Engineer: The target is a GNAT family acetyltransferase from Cyanidiaceae: MSKIIDQQSLMHLYNIMRLKQVKQIDLEQLEALYQQVGWCHRPRRKLHQLMKQSWLCLAIYHQDEGQKHQLIGFGRVVSDQTWNATIWDVVIHPDYQRQGLGKYLVYQMIRLVKRQDIRHITLFAESRALSFYQHLGFEIYAKGMFWFG

The starting nanobody, numbered sequentially along the chain: QVQLVESGGGLVQPGGSLRLSCAASGFTEVPFYMAWFRQAPGKEREGVSWLIVLDGDTTYVDSVKDRFTISRHNANNTVYLQMNMLKPEDTAIYYCAAAGPDSENLGPSDFNYWGQGTQVTVSS

Here is the predicted structure of the unmutated complex.
């Protein structure tokens, strides 16, 4: 069952939430975040490598004064910083979904990419996320190719 | 049912300070921008200061740079505008506003939610 926070709690939560561009992250929390959204297990050694190789990593934290920071959102951008940037791994903790945090995260990634004069922003969306990304201005581009080795 | 309520306006002498507050409620999604606008008698509403809510990035119109500071409080749902070294030219109704991330020019037409305004008067 979803643990959606009611409307009064949303206003309190956004005052204690922070989005940060990060170069390092608590890998235990990141691993747990992927598992909580139902993705295949991603071992910490692989998560360490993706942090090093991604151009931008953005994290959303739930911060309470006197409390440890809880990682509640993550997204990353892979790019050689010339013509193209690709968004990967947009995840929001289940208890914090449906509050606009996913949109916020993706828009901030788009904004940061555009600041580098990069015109082509791509991603690969699951079918259930197509409407979400289309509302953000993405269009379906049906020339993607996968090699499944 | 989004409500933005400004307070803290008043009469102040030139060189003085005021802090405006904007209490926000009723949002179903986190707003991307919060901003202060002002409207002087006989003039169009103009932007003063902008905040990207979760990131904390701030922007100011040149005429108030280094005198005004936009911020938000970690413990409550309030956005502030600290106004220092006030000038008669700062006399206006000040409005709190909020927008989503697709606001390109950050002008009044790009903002979806508005408060009722609070009067700031700078005179001797």
């Amino acid at each position: 069952m979803s643990k959606i926070i009611d409307q009064q709690s949303l206003m309190h939560l956004y005052n204690i939430m922070r989005l940060k561009q990060v170069k390092q992250i608590d890998l235990e929390q990141l691993e747990a975040l992927y598992q909580q959204v139902g993705w295949c297990h991603r071992p910490r050694r692989k998560l360490h490598q993706l942090m090093k190789q991604s151009w931008l990593c953005l994290a959303i934290y739930h911060q309470d004064e006197g409390q440890k920071h809880q990682l509640i959102g993550f997204g990353r951008v892979v790019s050689d910083q010339t013509w193209n940037a690709t968004i990967w791994d947009v995840v929001i903790h289940p208890d914090y979904q449906r509050q606009g945090l996913g949109k916020y995260l993706v828009y901030q990634m788009i904004r940061l990419v555009k600041r580098q004069d990069i015109r082509h922003i791509t991603l690969f969306a699951e079918s259930r996320a197509l409407s979400f990304y289309q509302h953000l201005g993405f269009e379906i581009y049906a020339k993607g190719m996968f090699w499944f080795g | 049912q989004v409500q933005l309520v400004e307070s803290g306006g008043g009469l102040v002498q030139p060189g003085g300070s005021l802090r405006l507050s904007c209490a926000a409620s009723g949002f179903t999604e986190v707003p991307f921008y919060m901003a202060w606008f002002r409207q002087a008698p006989g003039k169009e509403r103009e932007g003063v200061s902008w905040l990207i809510v979760l990131d904390g990035d701030t922007t100011y119109v040149d005429s108030v740079k280094d005198r005004f500071t936009i911020s938000r409080h970690n413990a409550n749902n309030t956005v502030y505008l600290q106004m220092n070294m006030l000038k008669p030219e700062d006399t206006a109704i000040y409005y709190c506003a909020a927008a989503g991330p697709d606001s390109e020019n950050l002008g009044p037409s790009d903002f979806n939610y508005w408060g009722q305004g609070t009067q700031v008067t700078v005179s001797s």

Analyst: Every structure and binding effect here is computed rather than measured.

Engineer: Is complex formation favoured or disfavoured by changing the binder's phenylalanine 32 to tyrosine and isoleucine 52 to proline?

Analyst: Strongly disfavoured, the predictions say. Phe32 in CDR1 rests against target Tyr104, and Ile52 in CDR2 against target Arg111. The mutant has no reliable placement, though proline may distort CDR2.

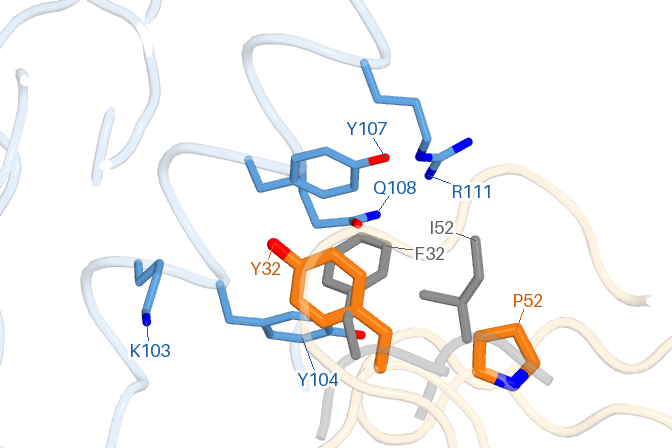
Phenylalanine 32 to tyrosine and isoleucine 52 to proline near target Tyr104 and Arg111, with old side chains gray, new ones orange and target residues blue. Here and below, any dashes link polar atoms that lie close in one sampled model; only those that persist from model to model count as bonds in the text.

Engineer: Claim: with phenylalanine 32 to tryptophan, aspartate 57 to serine and proline 101 to aspartate, the mutant and the running best bind about equally. True or false?

Analyst: False; predicted binding is worse, and the pose uncertain. Serine cannot keep Asp57's salt bridge to target Arg111, and the other substitutions alter contacts with target Tyr104 and Tyr107.

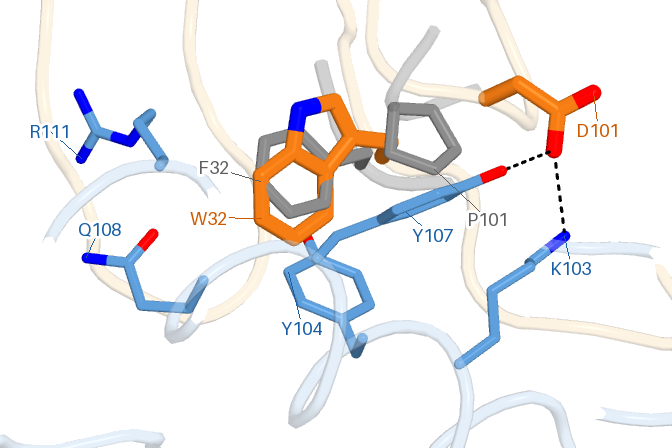
Phenylalanine 32 to tryptophan and proline 101 to aspartate, near target Tyr104 and Tyr107.

Engineer: Would you expect valine 53 to glutamate and aspartate 57 to glutamate to destabilise the complex?

Analyst: Yes, it is likely greatly destabilised, with no dependable pose. Val53 lies against target Tyr14, where a charge may be poorly accommodated.

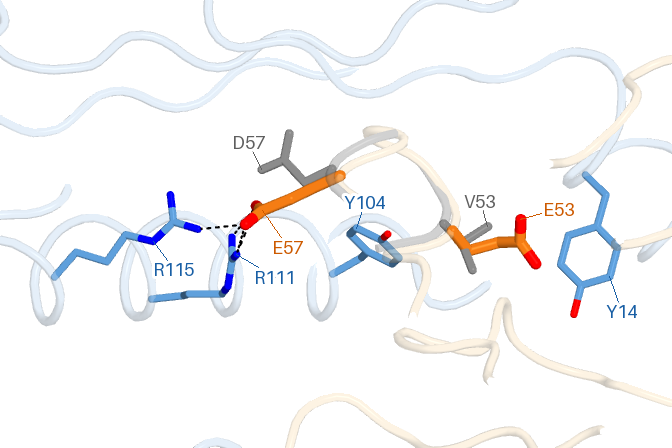
Valine 53 and aspartate 57, each to glutamate, near target Tyr14 and Arg111.

Engineer: Comment on whether proline 31 to leucine, phenylalanine 32 to aspartate and leucine 54 to methionine favour binding.

Analyst: They heavily disfavour predicted binding. The original residues cover target Tyr14, Tyr104 and Met17. Losing nonpolar contact could matter, but no trustworthy structure shows it.

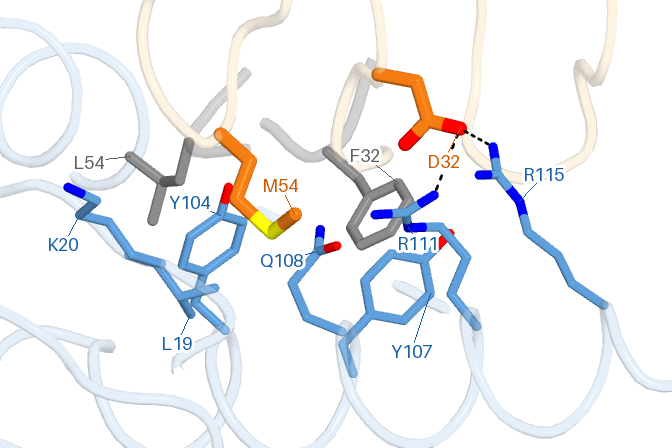
Leucine 54 to methionine and phenylalanine 32 to aspartate, near target Leu19 and Tyr104.

Engineer: Do isoleucine 52 to threonine and serine 103 to arginine favour or disfavour complex formation?

Analyst: They favour it in the model, and this becomes the running best. Thr52 only grazes target Arg111, while Arg103 in CDR3, replacing an unengaged serine, makes a backbone hydrogen bond with target Tyr107. Binder Asp57 also gains a salt bridge to target Arg115. Neither substitution alone can be credited.

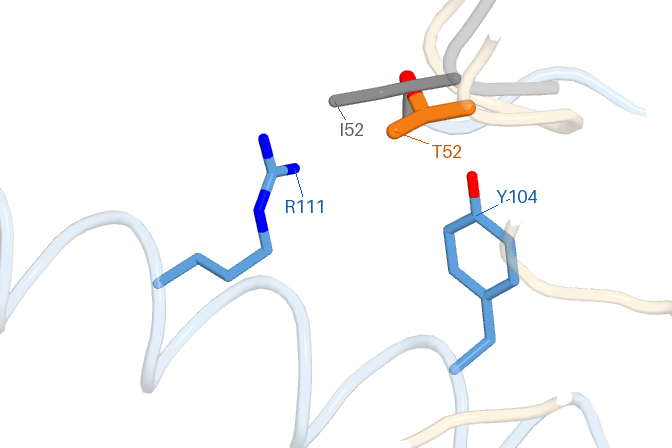
Isoleucine 52 to threonine, beside target Tyr104 and Arg111.

Engineer: True or false: phenylalanine 32 to leucine with aspartate 55 to isoleucine binds about as well as the running best?

Analyst: False; it is predicted to bind far worse and lacks a credible pose. Phe32 now spans target Tyr104, Tyr107, Gln108 and Arg111, which leucine may cover less well. Isoleucine cannot supply Asp55's hydrogen bonds or salt bridge.

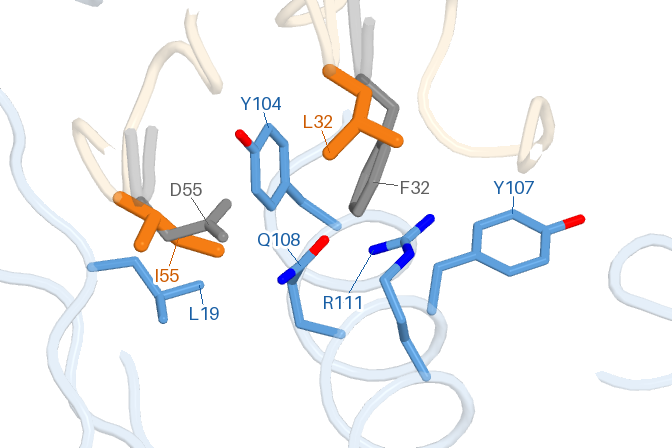
Aspartate 55 to isoleucine and phenylalanine 32 to leucine, near target Tyr104, Gln108 and Arg111.

Engineer: Would aspartate 55 to glutamate and glutamate 104 to aspartate destabilise the complex?

Analyst: No, it is likely stabilised, and both carry forward. Glu55 keeps the hydrogen bond to target Tyr104 and lies against it, but gives up bonds to target Gln108 and Arg111. Binder Asp104 bridges to target Arg111 and Lys114, where glutamate merely brushed Tyr107. The shorter acid may suit that basic patch.

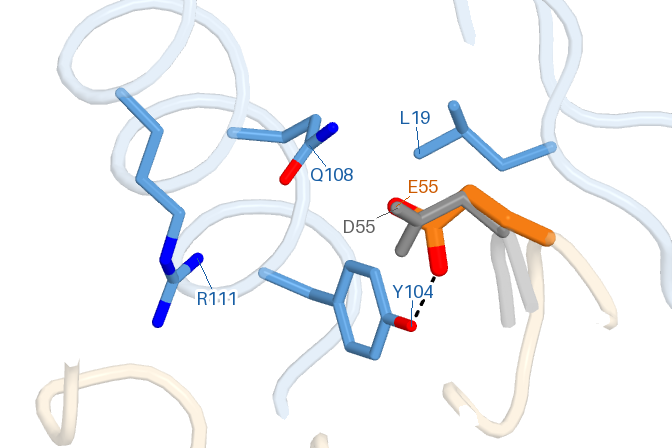
Aspartate 55 to glutamate, near target Leu19, Tyr104, Gln108 and Arg111.

Engineer: Comment on how phenylalanine 27 to tyrosine, proline 31 to glutamate and aspartate 104 to asparagine affect binding.

Analyst: They sharply disfavour computed binding, leaving the pose unresolved. Binder Phe27 and Pro31 both touch target Met11, which may dislike polar neighbours, and asparagine lacks the charge behind Asp104's salt bridges.

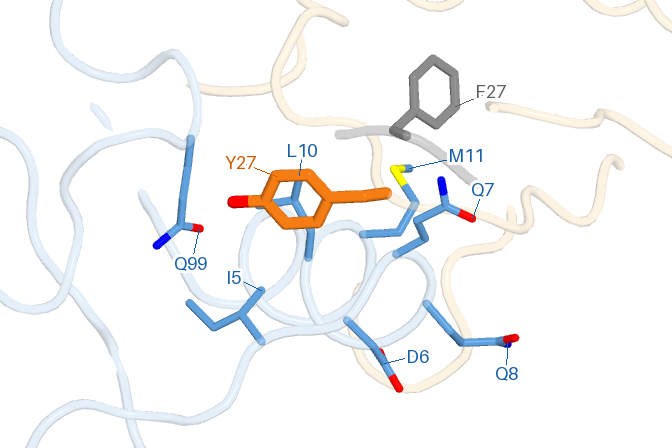
Phenylalanine 27 to tyrosine, overlaid on the earlier pose near target Gln7 and Met11.

Engineer: Is complex formation favoured by glutamate 29 to methionine and arginine 103 to tryptophan?

Analyst: It is strongly disfavoured in the prediction. Met29 still touches the target's Gln99–Gly100 loop but loses the salt bridge to target Lys103. Binder Trp103 only skims the surface, and Asp104 lets go of target Arg111. Lost charge pairing is a plausible cause.

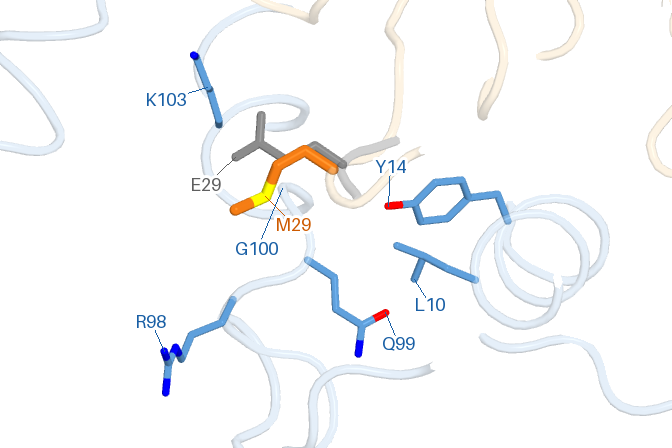
Glutamate 29 to methionine, near target Gln99, Gly100 and Lys103.

Engineer: Claim: glutamate 55 to glycine with proline 101 to serine matches the running best. True or false?

Analyst: False; modelled binding is much worse. Gly55 keeps only a backbone hydrogen bond to target Tyr104, losing contact with Leu19. Ser101 touches just target Tyr107, where proline also reached Lys103, Tyr104 and Arg111. Both changes thin the interface.

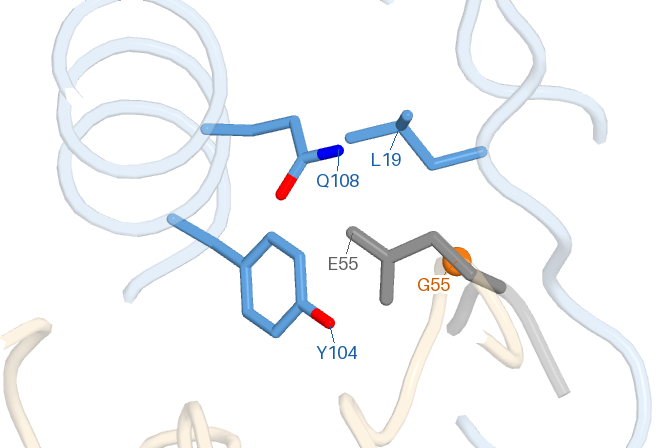
Glutamate 55 to glycine, near target Leu19, Tyr104 and Gln108.

Engineer: Would you expect glycine 26 to valine and phenylalanine 27 to tyrosine to destabilise the complex?

Analyst: Yes, it is likely destabilised. Val26 gains contact with target Met11 and Tyr14, but Tyr27 leaves Met11, and binder Val30 loses its backbone bond to target Gln99. CDR1 seems to shift unfavourably.

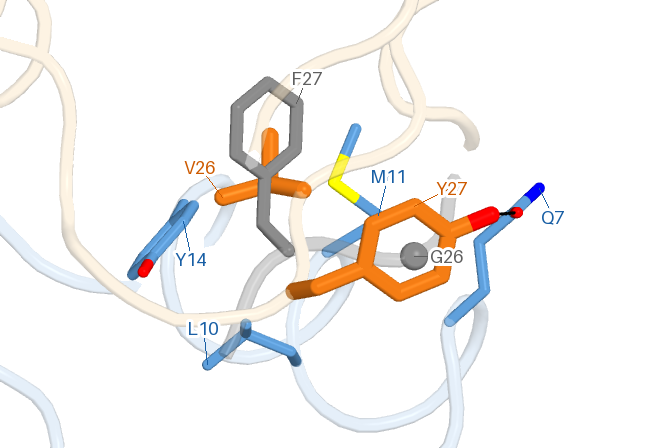
Glycine 26 to valine and phenylalanine 27 to tyrosine, near target Met11 and Tyr14.

Engineer: Comment on whether glutamate 29 to arginine and glutamate 55 to aspartate favour binding.

Analyst: They greatly disfavour predicted binding, and no convincing pose emerges. Earlier designs accommodate Asp55, so suspicion falls on Arg29, which replaces the partner of target Lys103 with a like charge.

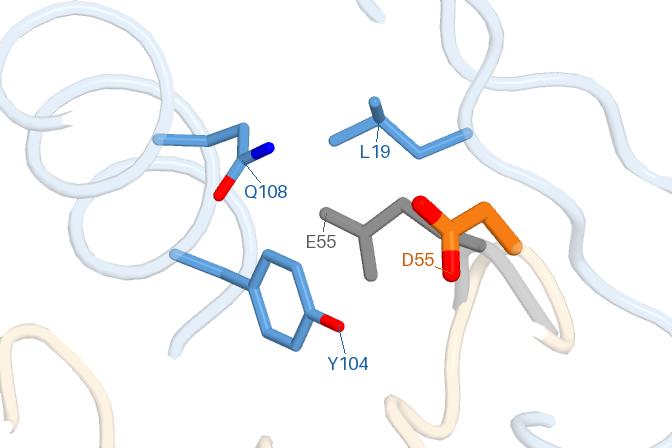
Glutamate 55 to aspartate, overlaid on the earlier pose near target Tyr104 and Gln108.

Engineer: Do phenylalanine 32 to asparagine, valine 53 to proline and leucine 54 to arginine favour or disfavour the complex?

Analyst: They are predicted to disfavour it severely, with placement uncertain. Leu54 nestles among target Met17, Leu19 and Tyr104, probably a poor site for a charge. Phe32's ring also goes, and proline may disturb CDR2's backbone bonds.

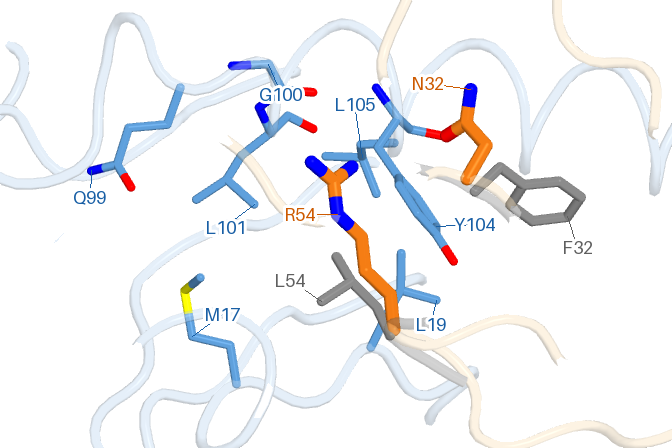
Leucine 54 to arginine and phenylalanine 32 to asparagine, overlaid on the earlier pose near target Met17, Leu19 and Tyr104.

Engineer: True or false: valine 30 to isoleucine with valine 53 to methionine binds about like the running best?

Analyst: False; computed binding is worse. Ile30 reaches target Leu10 but loses the Gly100 contact and the backbone bond to Tyr14, while Met53 presses more closely on that tyrosine. Extra bulk may fit poorly here.

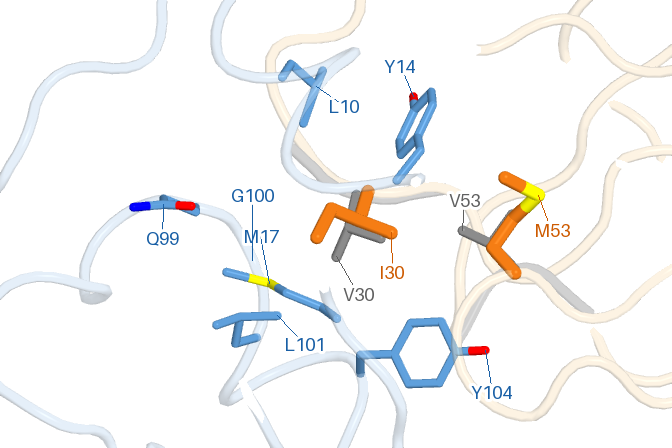
Valine 30 to isoleucine and valine 53 to methionine, around target Tyr14 and Tyr104.

Engineer: Would phenylalanine 27 to tryptophan and threonine 28 to glutamine destabilise the complex?

Analyst: Yes, destabilisation is likely. Trp27 keeps target Met11 and adds Tyr14, while position 28 stays peripheral. But binder Glu29 loses contact with target Gln99 and Gly100, suggesting a displaced CDR1.

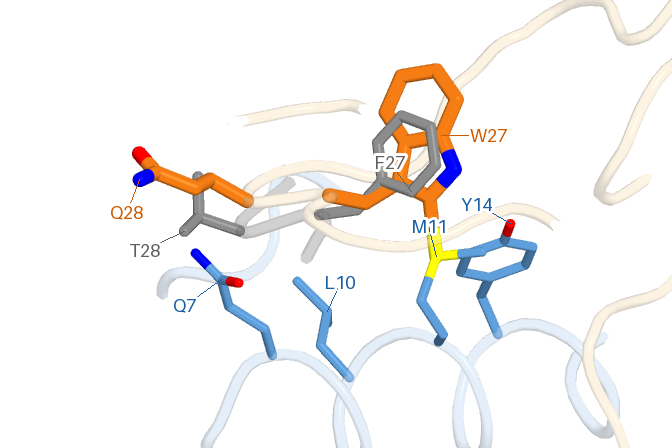
Phenylalanine 27 to tryptophan and threonine 28 to glutamine, near target Met11 and Tyr14.

Engineer: Comment on how proline 101 to aspartate, aspartate 102 to tyrosine and arginine 103 to serine affect binding.

Analyst: They favour predicted binding, giving a new running best. Asp101 forms a salt bridge with target Lys103 and a hydrogen bond with Tyr107. Tyr102 lies along target Tyr107, Ile110, Arg111 and Lys114, where aspartate touched only Tyr107. Ser103 makes no lasting contact. Asp101 also appears in an earlier, poorer mutant, so credit belongs to the combination.

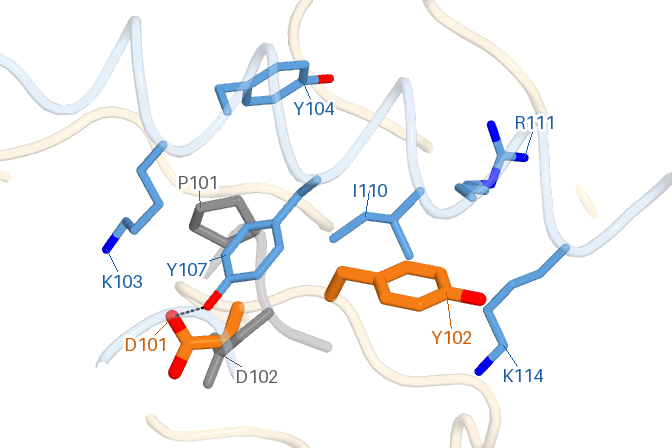
Proline 101 to aspartate and aspartate 102 to tyrosine, near target Lys103, Tyr107, Ile110 and Lys114.

Engineer: Is complex formation favoured or disfavoured by proline 31 to isoleucine and leucine 54 to phenylalanine?

Analyst: Strongly disfavoured in the model, with no reliable pose. Pro31 meets target Tyr14, and Leu54 sits against target Met17, Leu19 and Tyr104. Both replacements are nonpolar, so shape may be the problem.

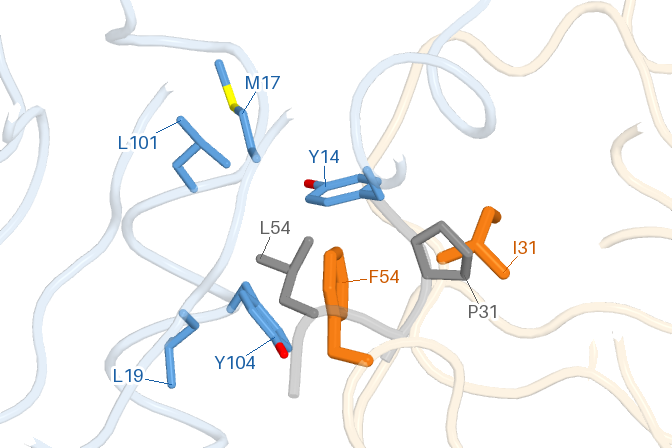
Leucine 54 to phenylalanine and proline 31 to isoleucine, near target Tyr14, Leu19 and Tyr104.

Engineer: Which design is best overall?

Analyst: The one carrying Thr52, Glu55, Asp101, Tyr102 and Asp104, with position 103 back to serine. It has a confidently modelled interface and is predicted to bind far better than the start: QVQLVESGGGLVQPGGSLRLSCAASGFTEVPFYMAWFRQAPGKEREGVSWLTVLEGDTTYVDSVKDRFTISRHNANNTVYLQMNMLKPEDTAIYYCAAAGDYSDNLGPSDFNYWGQGTQVTVSS

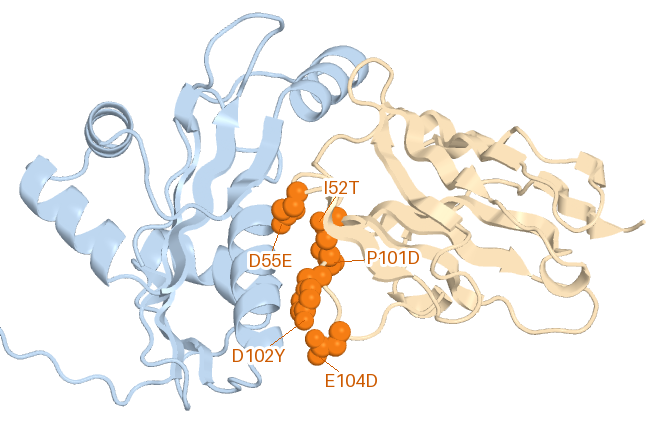
The final complex, with the target pale blue, the binder pale orange and side chains differing from the start as orange spheres.

Engineer: What does this target want from a binder?

Analyst: The predictions favour a closely fitted nonpolar core. Binder Phe27, Val30 and Pro31 cover the helix bearing target Met11 and Tyr14, Phe32 sits on target Tyr104, and Leu54 meets the target strand at Met17 and Leu19. Backbone bonds join binder Val30 to target Gln99 and binder Leu54 to target Leu19.

Around that core they favour acids: binder Glu29 and Asp101 for target Lys103, Asp57 for target Arg111, Asp104 for target Lys114, and Glu55 hydrogen-bonding to target Tyr104 and Gln108. The binder's aromatic Tyr102 extends coverage along the target's Tyr107 helix.

They argue against removing or reversing those charges, putting charge or proline into the core, and enlarging binder residues 27, 30, 53 or 54. Since every mutant combines substitutions, these preferences for individual positions remain inferences.